Minibinder variants against acyl carrier protein

The target was acyl carrier protein from the Terrabacteria group.

Target sequence: MEFQTSQLNEMSTISGNNNGNGNGYAPKQPAKAKEIKAWLVSYLAELLEIESDEIDVTIPFDRYGLDSSAAVGLTGDLEDWLGSDLDPTLMYDYPTIEALANHVAS

Starting binder sequence: SSPAERRKIRKYRELLLKLLDMFRNFLEKLKKNEGFGEEQLRQIYERAKYELKMTEQEYDKQPPEIREVFEEIIEVLKEMIETTEKLLQ

A model of the two together, with the target as the first chain:
């Protein structure tokens, strides 16, 4: 696992995959993923002292100025809320609220 | 401190040690200078300076067990800054 900001950004744009356009069968996001997204939005908004509607779930954490110690703190707080262990390096593999929430929910 | 607080501190320390390990591995790759261009080195330098600043600002607020790990993180970040400066000259 490497500390490289530009590669994290590329990964978020290439994720590929998904189910077509809303898909003729379009299941709603699992409630857990939606809840995790909302939690992360609220957490980041509070940390940065901005309004929640100013948070874009597709912008990488490092573009919001989140340093690595703060990211570790976020991971620990997220673990407490979820009741499960998380690898703090996940935020480098899943560098946006959307990517992280979808991964943790899966 | 309360039992819940102590558990949270131990967990944070555990996660910080993983971060430290990642930083140490990255520093070793940086020292080998394997495929880092000038633009990448500048980005690493500026990021490491930012990380150092934020870690130093939080240092005095941390309990002893966390400050212990912060010291090692600070040391690695200073080496990253020094290494990138050397490679950029």
């Amino acid at each position: 696992m490497e500390f490289q900001t530009s590669q994290l950004n590329e990964m978020s744009t290439i994720s590929g995959n998904n189910n077509g356009n809303g898909n003729g069968y379009a299941p709603k996001q699992p409630a857990k993923a939606k809840e995790i997204k909302a939690w992360l939005v609220s957490y980041l908004a509070e940390l940065l002292e901005i309004e929640s509607d100013e948070i874009d779930v597709t912008i990488p954490f490092d573009r919001y100025g989140l340093d690595s110690s703060a990211a570790v703190g976020l991971t620990g707080d997220l673990e407490d809320w979820l009741g499960s262990d998380l690898d703090p390096t996940l935020m480098y593999d899943y560098p946006t609220i959307e990517a992280l929430a979808n991964h943790v929910a899966s | 401190s309360s039992p819940a607080e102590r558990r949270k501190i131990r967990k944070y320390r555990e996660l910080l040690l993983k971060l430290l390990d990642m930083f140490r591995n990255f520093l070793e790759k940086l020292k080998k200078n394997e495929g880092f261009g000038e633009e990448q080195l500048r980005q690493i330098y500026e990021r490491a300076k930012y990380e150092l600043k934020m870690t130093e600002q939080e240092y005095d607020k941390q309990p002893p067990e966390i400050r212990e790990v912060f010291e090692e993180i600070i040391e690695v970040l200073k080496e990253m800054i020094e290494t990138t400066e050397k490679l950029l000259q």

All structures and effects on binding described here were computed predictions, not measurements.

The first mutant carried E58K on binder helix 2, and predicted binding went up relative to the starting design. E58 had made no stable contact, whereas K58 formed a salt bridge with target D67 and a hydrogen bond to target S69. The gain could have come from these new bonds, from removing a negative charge near an aspartate, or from both. This mutant became the baseline, the design on which further substitutions were made.

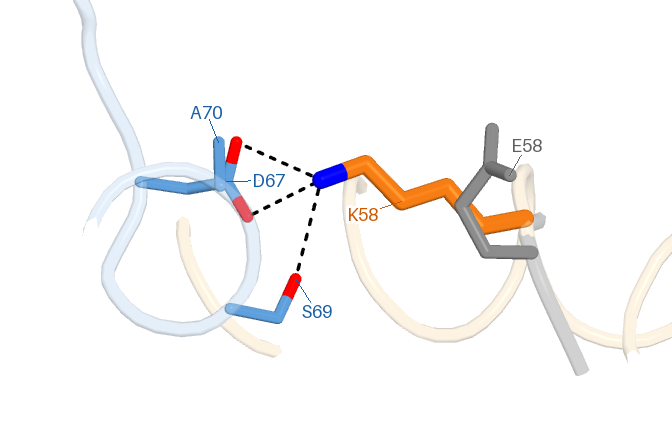
E58K with target D67, S69 and A70, showing the old side chain in gray, the new one in orange and target residues in blue. Here and below, any dashes link polar atoms that lie close in one sampled model; the text goes by what most predictions agree on, which may be fewer bonds.

The modelled interaction between the target and the R47N mutant was essentially unaffected. On helix 2, R47 had hydrogen-bonded to the backbone of target L66. In a shifted pose, N47 bonded instead to the backbone of target E2 and lay against target E2 and F3. One set of contacts seemed to have been traded for another of similar worth, and the baseline kept R47.

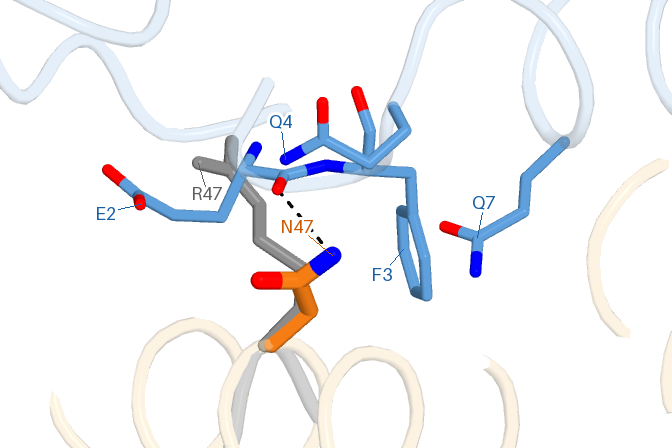
R47N with target E2, F3, Q4 and Q7, the old binder overlaid on the new pose.

In silico, Y50W on helix 2 raised affinity for the target by a large margin. Y50 had rested against target G65 and D67 and hydrogen-bonded to the G65 backbone. Tryptophan gave up that bond but spread across G65, L66 and D67 of the same target loop. The pose also moved, and binder L19 gained contact with target Y92. The broader ring probably covered the loop better, though the repositioning may have contributed too. Y50W joined E58K in the baseline.

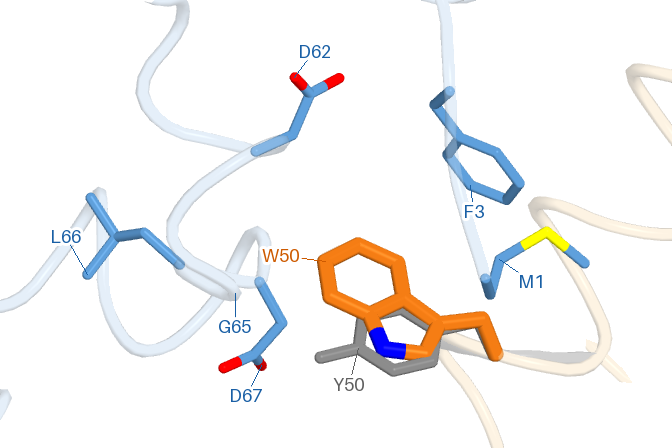
Y50W with target D62, G65, L66 and D67, the old binder overlaid on the new pose.

With F23S in place on helix 1, predicted binding was weaker than for the baseline. F23 had only grazed target S68 and Y92, and serine made no lasting contact. As the binder shifted, its L16 lost target V72, its K18 lost target P88, and its K11 switched salt-bridge partners from target D85 to D80. The bulky ring may therefore have helped to seat helix 1, despite making little direct contact. F23 was retained.

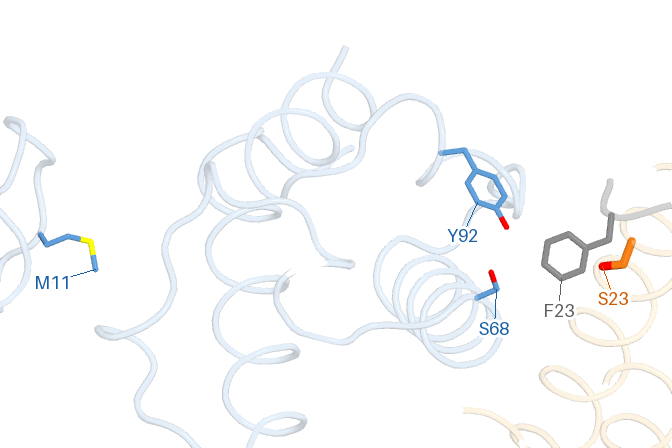
F23S with target M11, S68 and Y92.

The prediction for L15G on helix 1 was a gain in affinity. L15 had packed against target V72 and P88, which glycine hardly reached, so the local contacts did not explain the result. The pose changed and binder K11 moved from target D85 to D80, but the same switch had accompanied the loss with F23S. Removing the side chain possibly let the helix settle more favorably, although glycine usually costs helix stability. L15G was carried into the baseline.

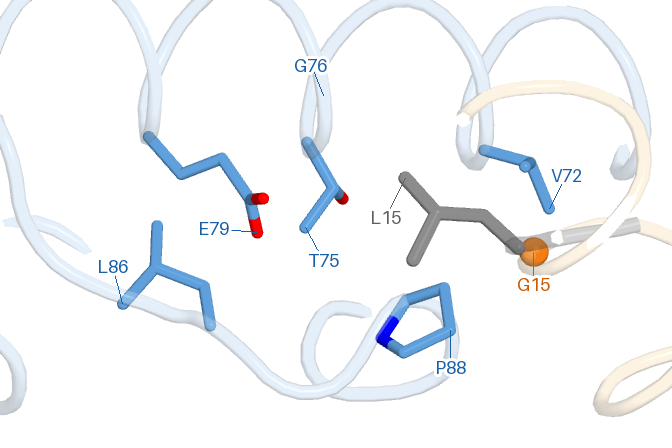
L15G with target V72, T75, G76, E79, L86 and P88.

Following K8R on helix 1, computed binding was essentially unaltered. Lysine and arginine each formed a salt bridge with target D77, which suggested that either positive side chain served here. An accompanying shift brought binder Q43 against target Q7 and binder W50 against target F3, with no evident benefit. The substitution was not kept.

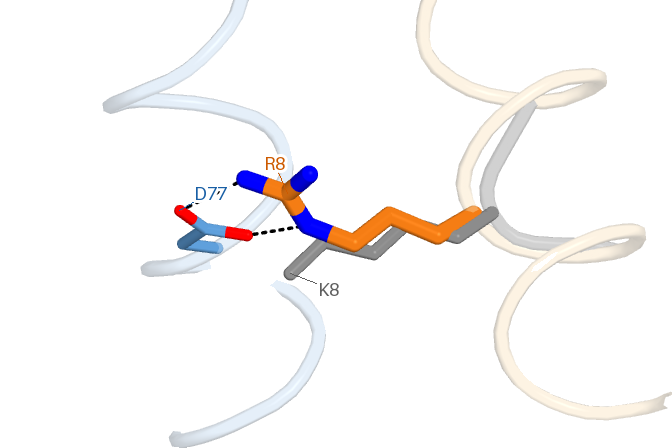
K8R with target D77.

Q43A on binder helix 2 left predicted binding level with the baseline. Q43 had no consistent partner in the baseline, and alanine only brushed target S12. Shortening the side chain apparently removed nothing that the interface relied on, and the baseline stayed as it was.

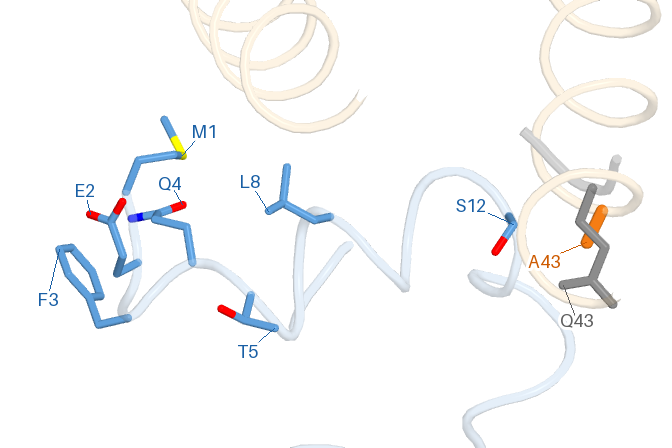
Q43A with target M1 to T5, L8 and S12.

The predicted interaction of the target with the Q40Y mutant was much like that with the baseline. Neither glutamine nor tyrosine at this helix 2 position held a contact with the target. An aromatic ring generally helps only where it has a surface to lie against, and this one seemed to find none. Q40 remained.

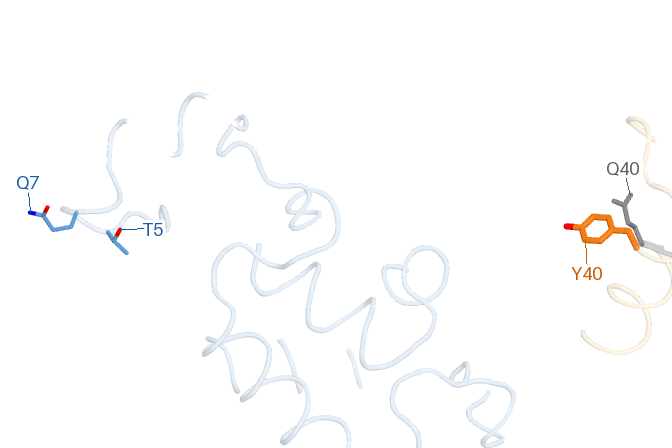
Q40Y with target T5 and Q7.

In silico, G35H in a binder loop did not appreciably alter affinity. The position had no stable contact with the target before or after. The pose did move, placing binder R47 against target F3 and L8, but this extra packing near the target's N-terminus brought no apparent advantage. The baseline kept its glycine.

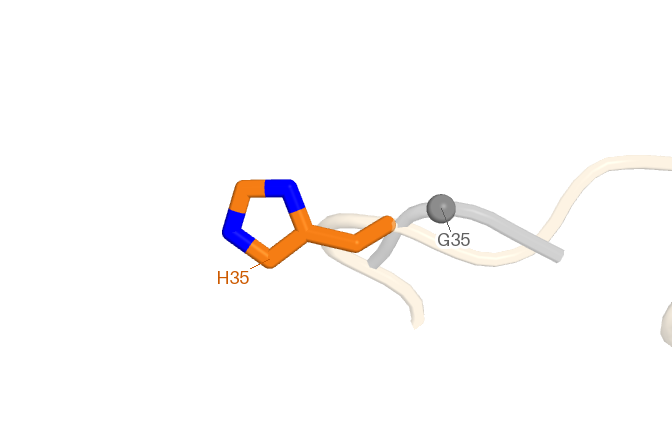
G35H, with no target residue near enough to be drawn.

With L19Q on helix 1, modelled binding was weaker than for the baseline. L19 had nestled against target S68, V72 and Y92. Glutamine still reached S68 and V72, but replaced the packing against Y92 with a hydrogen bond. That bond probably did not repay the loss of hydrophobic contact and the cost of partly burying a polar amide. L19 was retained.

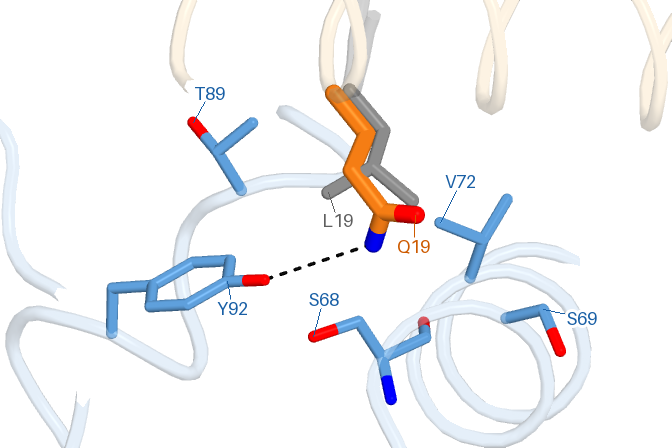
L19Q with target S68, S69, V72, T89 and Y92.

For R7G, early in helix 1, the prediction was no real difference in affinity. Neither residue engaged the target steadily, although the pose shifted. Even against an acidic target, a positive charge with no regular partner appeared to be dispensable. The substitution was not carried forward.

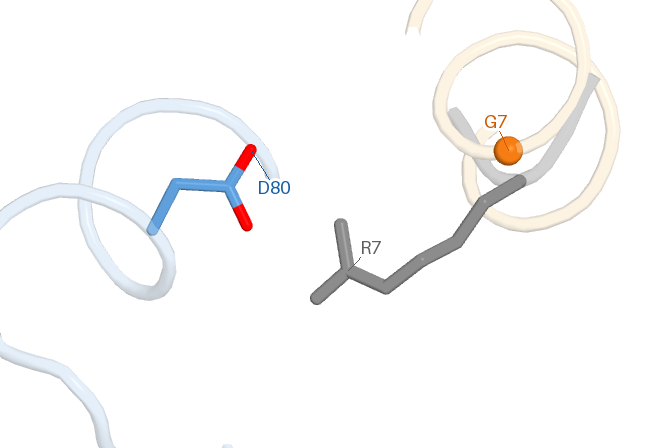
R7G with target D80.

Following L19G, predicted binding was greatly reduced. Glycine lost all of the leucine's packing against target S68, V72 and Y92, and the binder changed position. Together with the smaller loss for glutamine, this suggested that the site on helix 1 needed to be filled, preferably by a nonpolar side chain. Extra helix flexibility may have added to the cost. The baseline again kept L19.

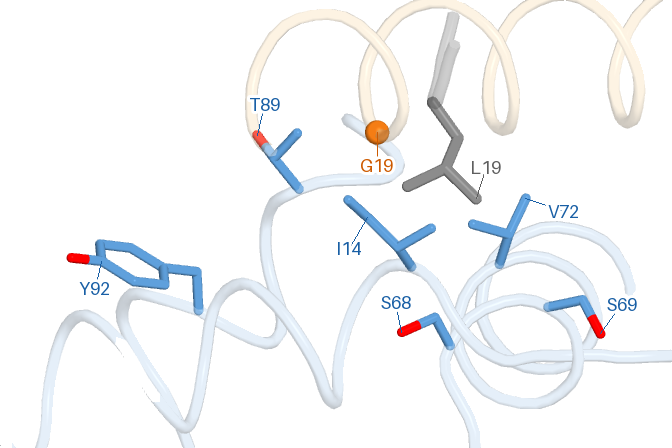
L19G with target I14, S68, S69, V72, T89 and Y92.

E51M on binder helix 2 sent computed binding far below the baseline. E51 had sat close to the like charge of target D67, but it had also packed against target S68 and hydrogen-bonded to both its backbone and its side chain. Methionine, in a shifted pose, made only glancing contact with target S68 and Y92. The hydrogen bonds were probably worth much more than any relief from charge repulsion. E51 stayed.

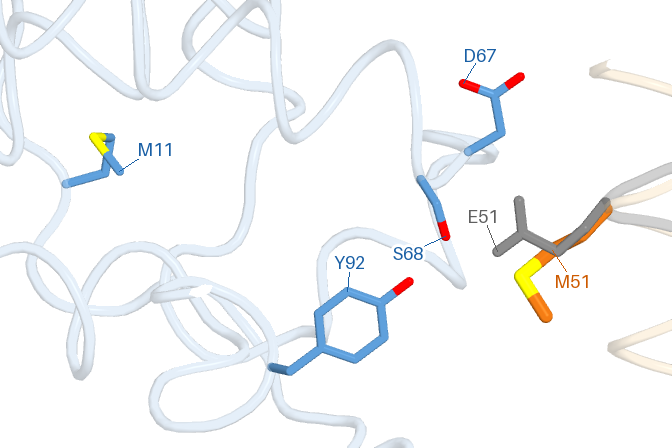
E51M with target M11, D67, S68 and Y92.

The modelled interaction with the target was unaffected in the Q43K mutant. Like the glutamine it replaced on helix 2, lysine found no steady partner, so the added charge yielded no salt bridge. This agreed with the tolerance seen for alanine, and the baseline was unchanged.

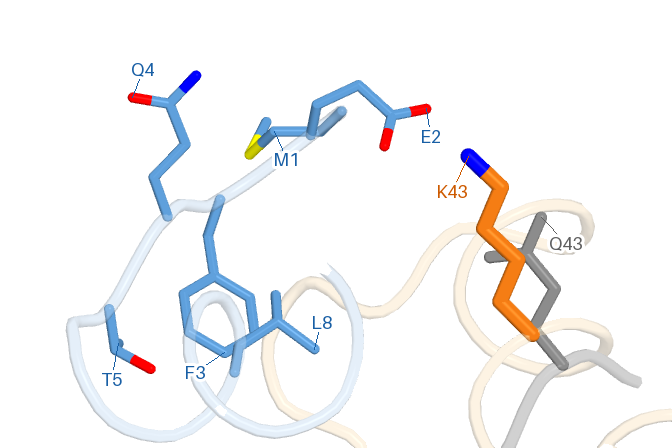
Q43K with target M1 to T5 and L8.

In silico, F70M on helix 3 left affinity about where it was. F70 had leaned on target S69, which methionine touched only lightly. The contact between the ring and this small polar residue thus seemed to contribute little. F70 remained in the baseline.

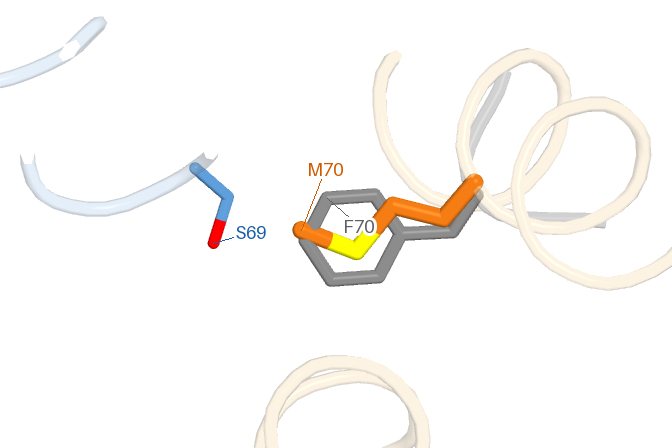
F70M with target S69.

With F23W in place, predicted binding was about the same as for the baseline. In this baseline, F23 on helix 1 lay against target M11. Tryptophan preserved that contact, added packing against target S68 and hydrogen-bonded to target Y92, all without a net gain. Set beside F23S, this suggested that bulk mattered here and that phenylalanine already supplied enough. F23 was kept.

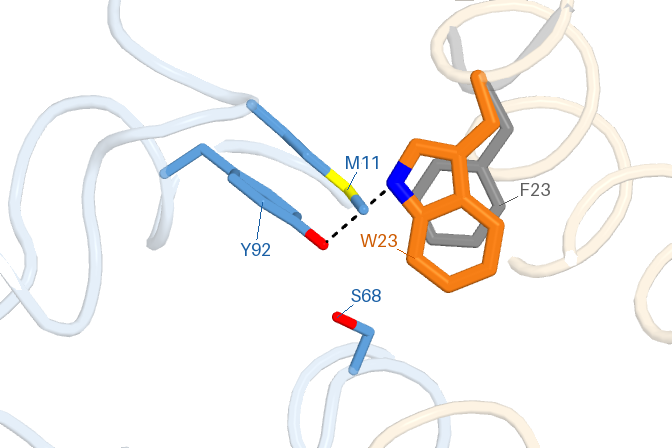
F23W with target M11, S68 and Y92, the old binder overlaid on the new pose.

The expectation for A48S on helix 2 was no real change in affinity. Alanine had no persistent contact, and serine just skimmed target M11. The new hydroxyl gained no hydrogen bond to the target, which may be why this small substitution was neutral. It was not adopted.

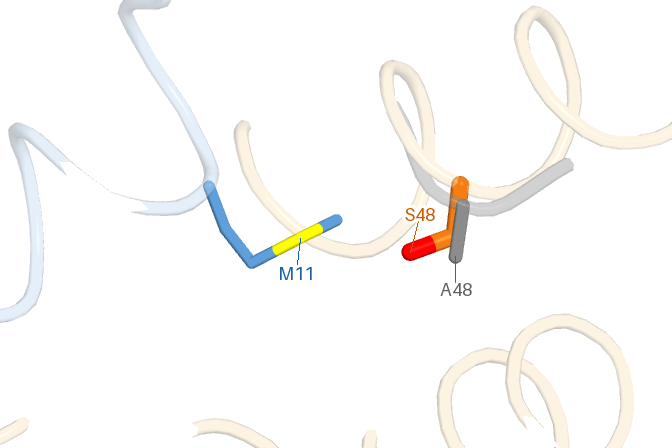
A48S with target M11.

Following Q43T, computed binding was practically unaltered. Unlike the glutamine, threonine packed against target F3, in a shifted pose. Since alanine, lysine and threonine all performed like glutamine, this helix 2 position appeared to be peripheral, whether or not it reached the target. Q43 stayed.

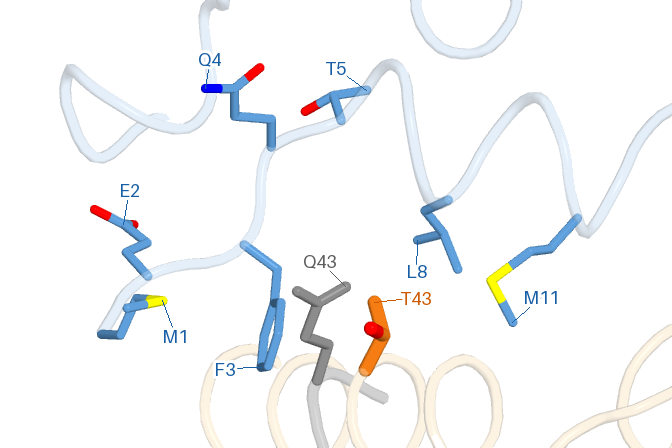
Q43T with target M1 to T5, L8 and M11.

K58I on binder helix 2 left predicted binding flat against the baseline. The salt bridge to target D67 and the hydrogen bond to target S69 both disappeared, and isoleucine barely reached S69 as the pose shifted. The earlier gain from E58K may therefore have owed more to removing glutamate than to the lysine's bonds, although the two substitutions were made on different baselines. K58 was retained.

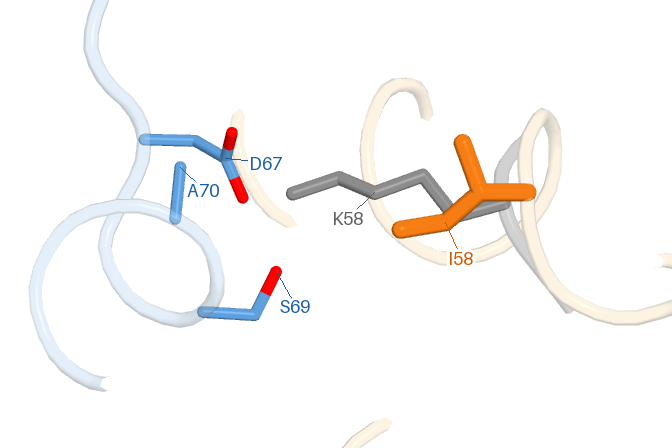
K58I with target D67, S69 and A70.

The best design overall combined E58K, Y50W and L15G. It was predicted to bind far better than the starting design, and its interface was modelled with confidence.

Final binder sequence: SSPAERRKIRKYREGLLKLLDMFRNFLEKLKKNEGFGEEQLRQIYERAKWELKMTEQKYDKQPPEIREVFEEIIEVLKEMIETTEKLLQ

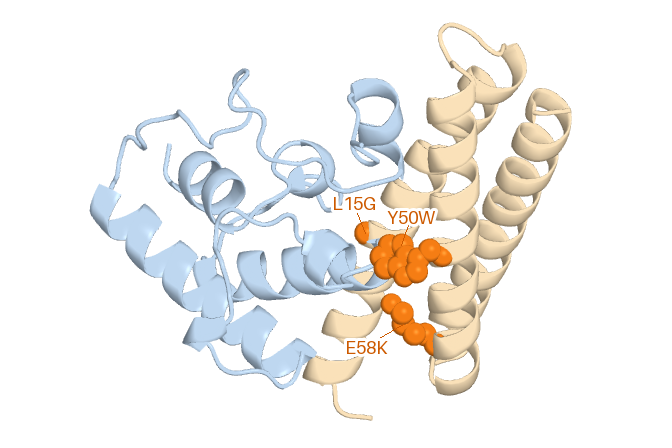
The whole final complex, with the target in pale blue, the binder in pale orange and the side chains that differ from the start as orange spheres.

Taken together, the predictions favored a binder that covered the target's G65 to D67 loop and the adjoining surface around S68, V72 and Y92. The clearest preferences were at binder positions 50, 51 and 19. Position 50 did best with a broad tryptophan ring across the loop, position 51 with a glutamate hydrogen-bonded to target S68, and position 19 with a hydrophobic leucine against target S68, V72 and Y92. Binder position 23 suited a large aromatic residue, position 58 accepted lysine or isoleucine, and position 15 did better with glycine than leucine, for reasons the contacts left unclear.

Around these, binder K8 paired with target D77, binder K11 with target E79 and D80, and binder R47 with target D62 in the final model. These charges complemented the acidic surface, although no mutant showed them to be required. Substitutions at binder positions 7, 35, 40, 43, 48 and 70 made little predicted difference, as did extra contacts near the target's N-terminus.

The predictions argued against a polar or absent side chain at binder position 19, a small polar one at 23, a glutamate at 58, and loss of the hydrogen bonds at 51. They favored judging each acidic residue by its own contacts: replacing the unpaired E58 helped, whereas the hydrogen-bonded E51 was best left in place despite the negative charge beside it.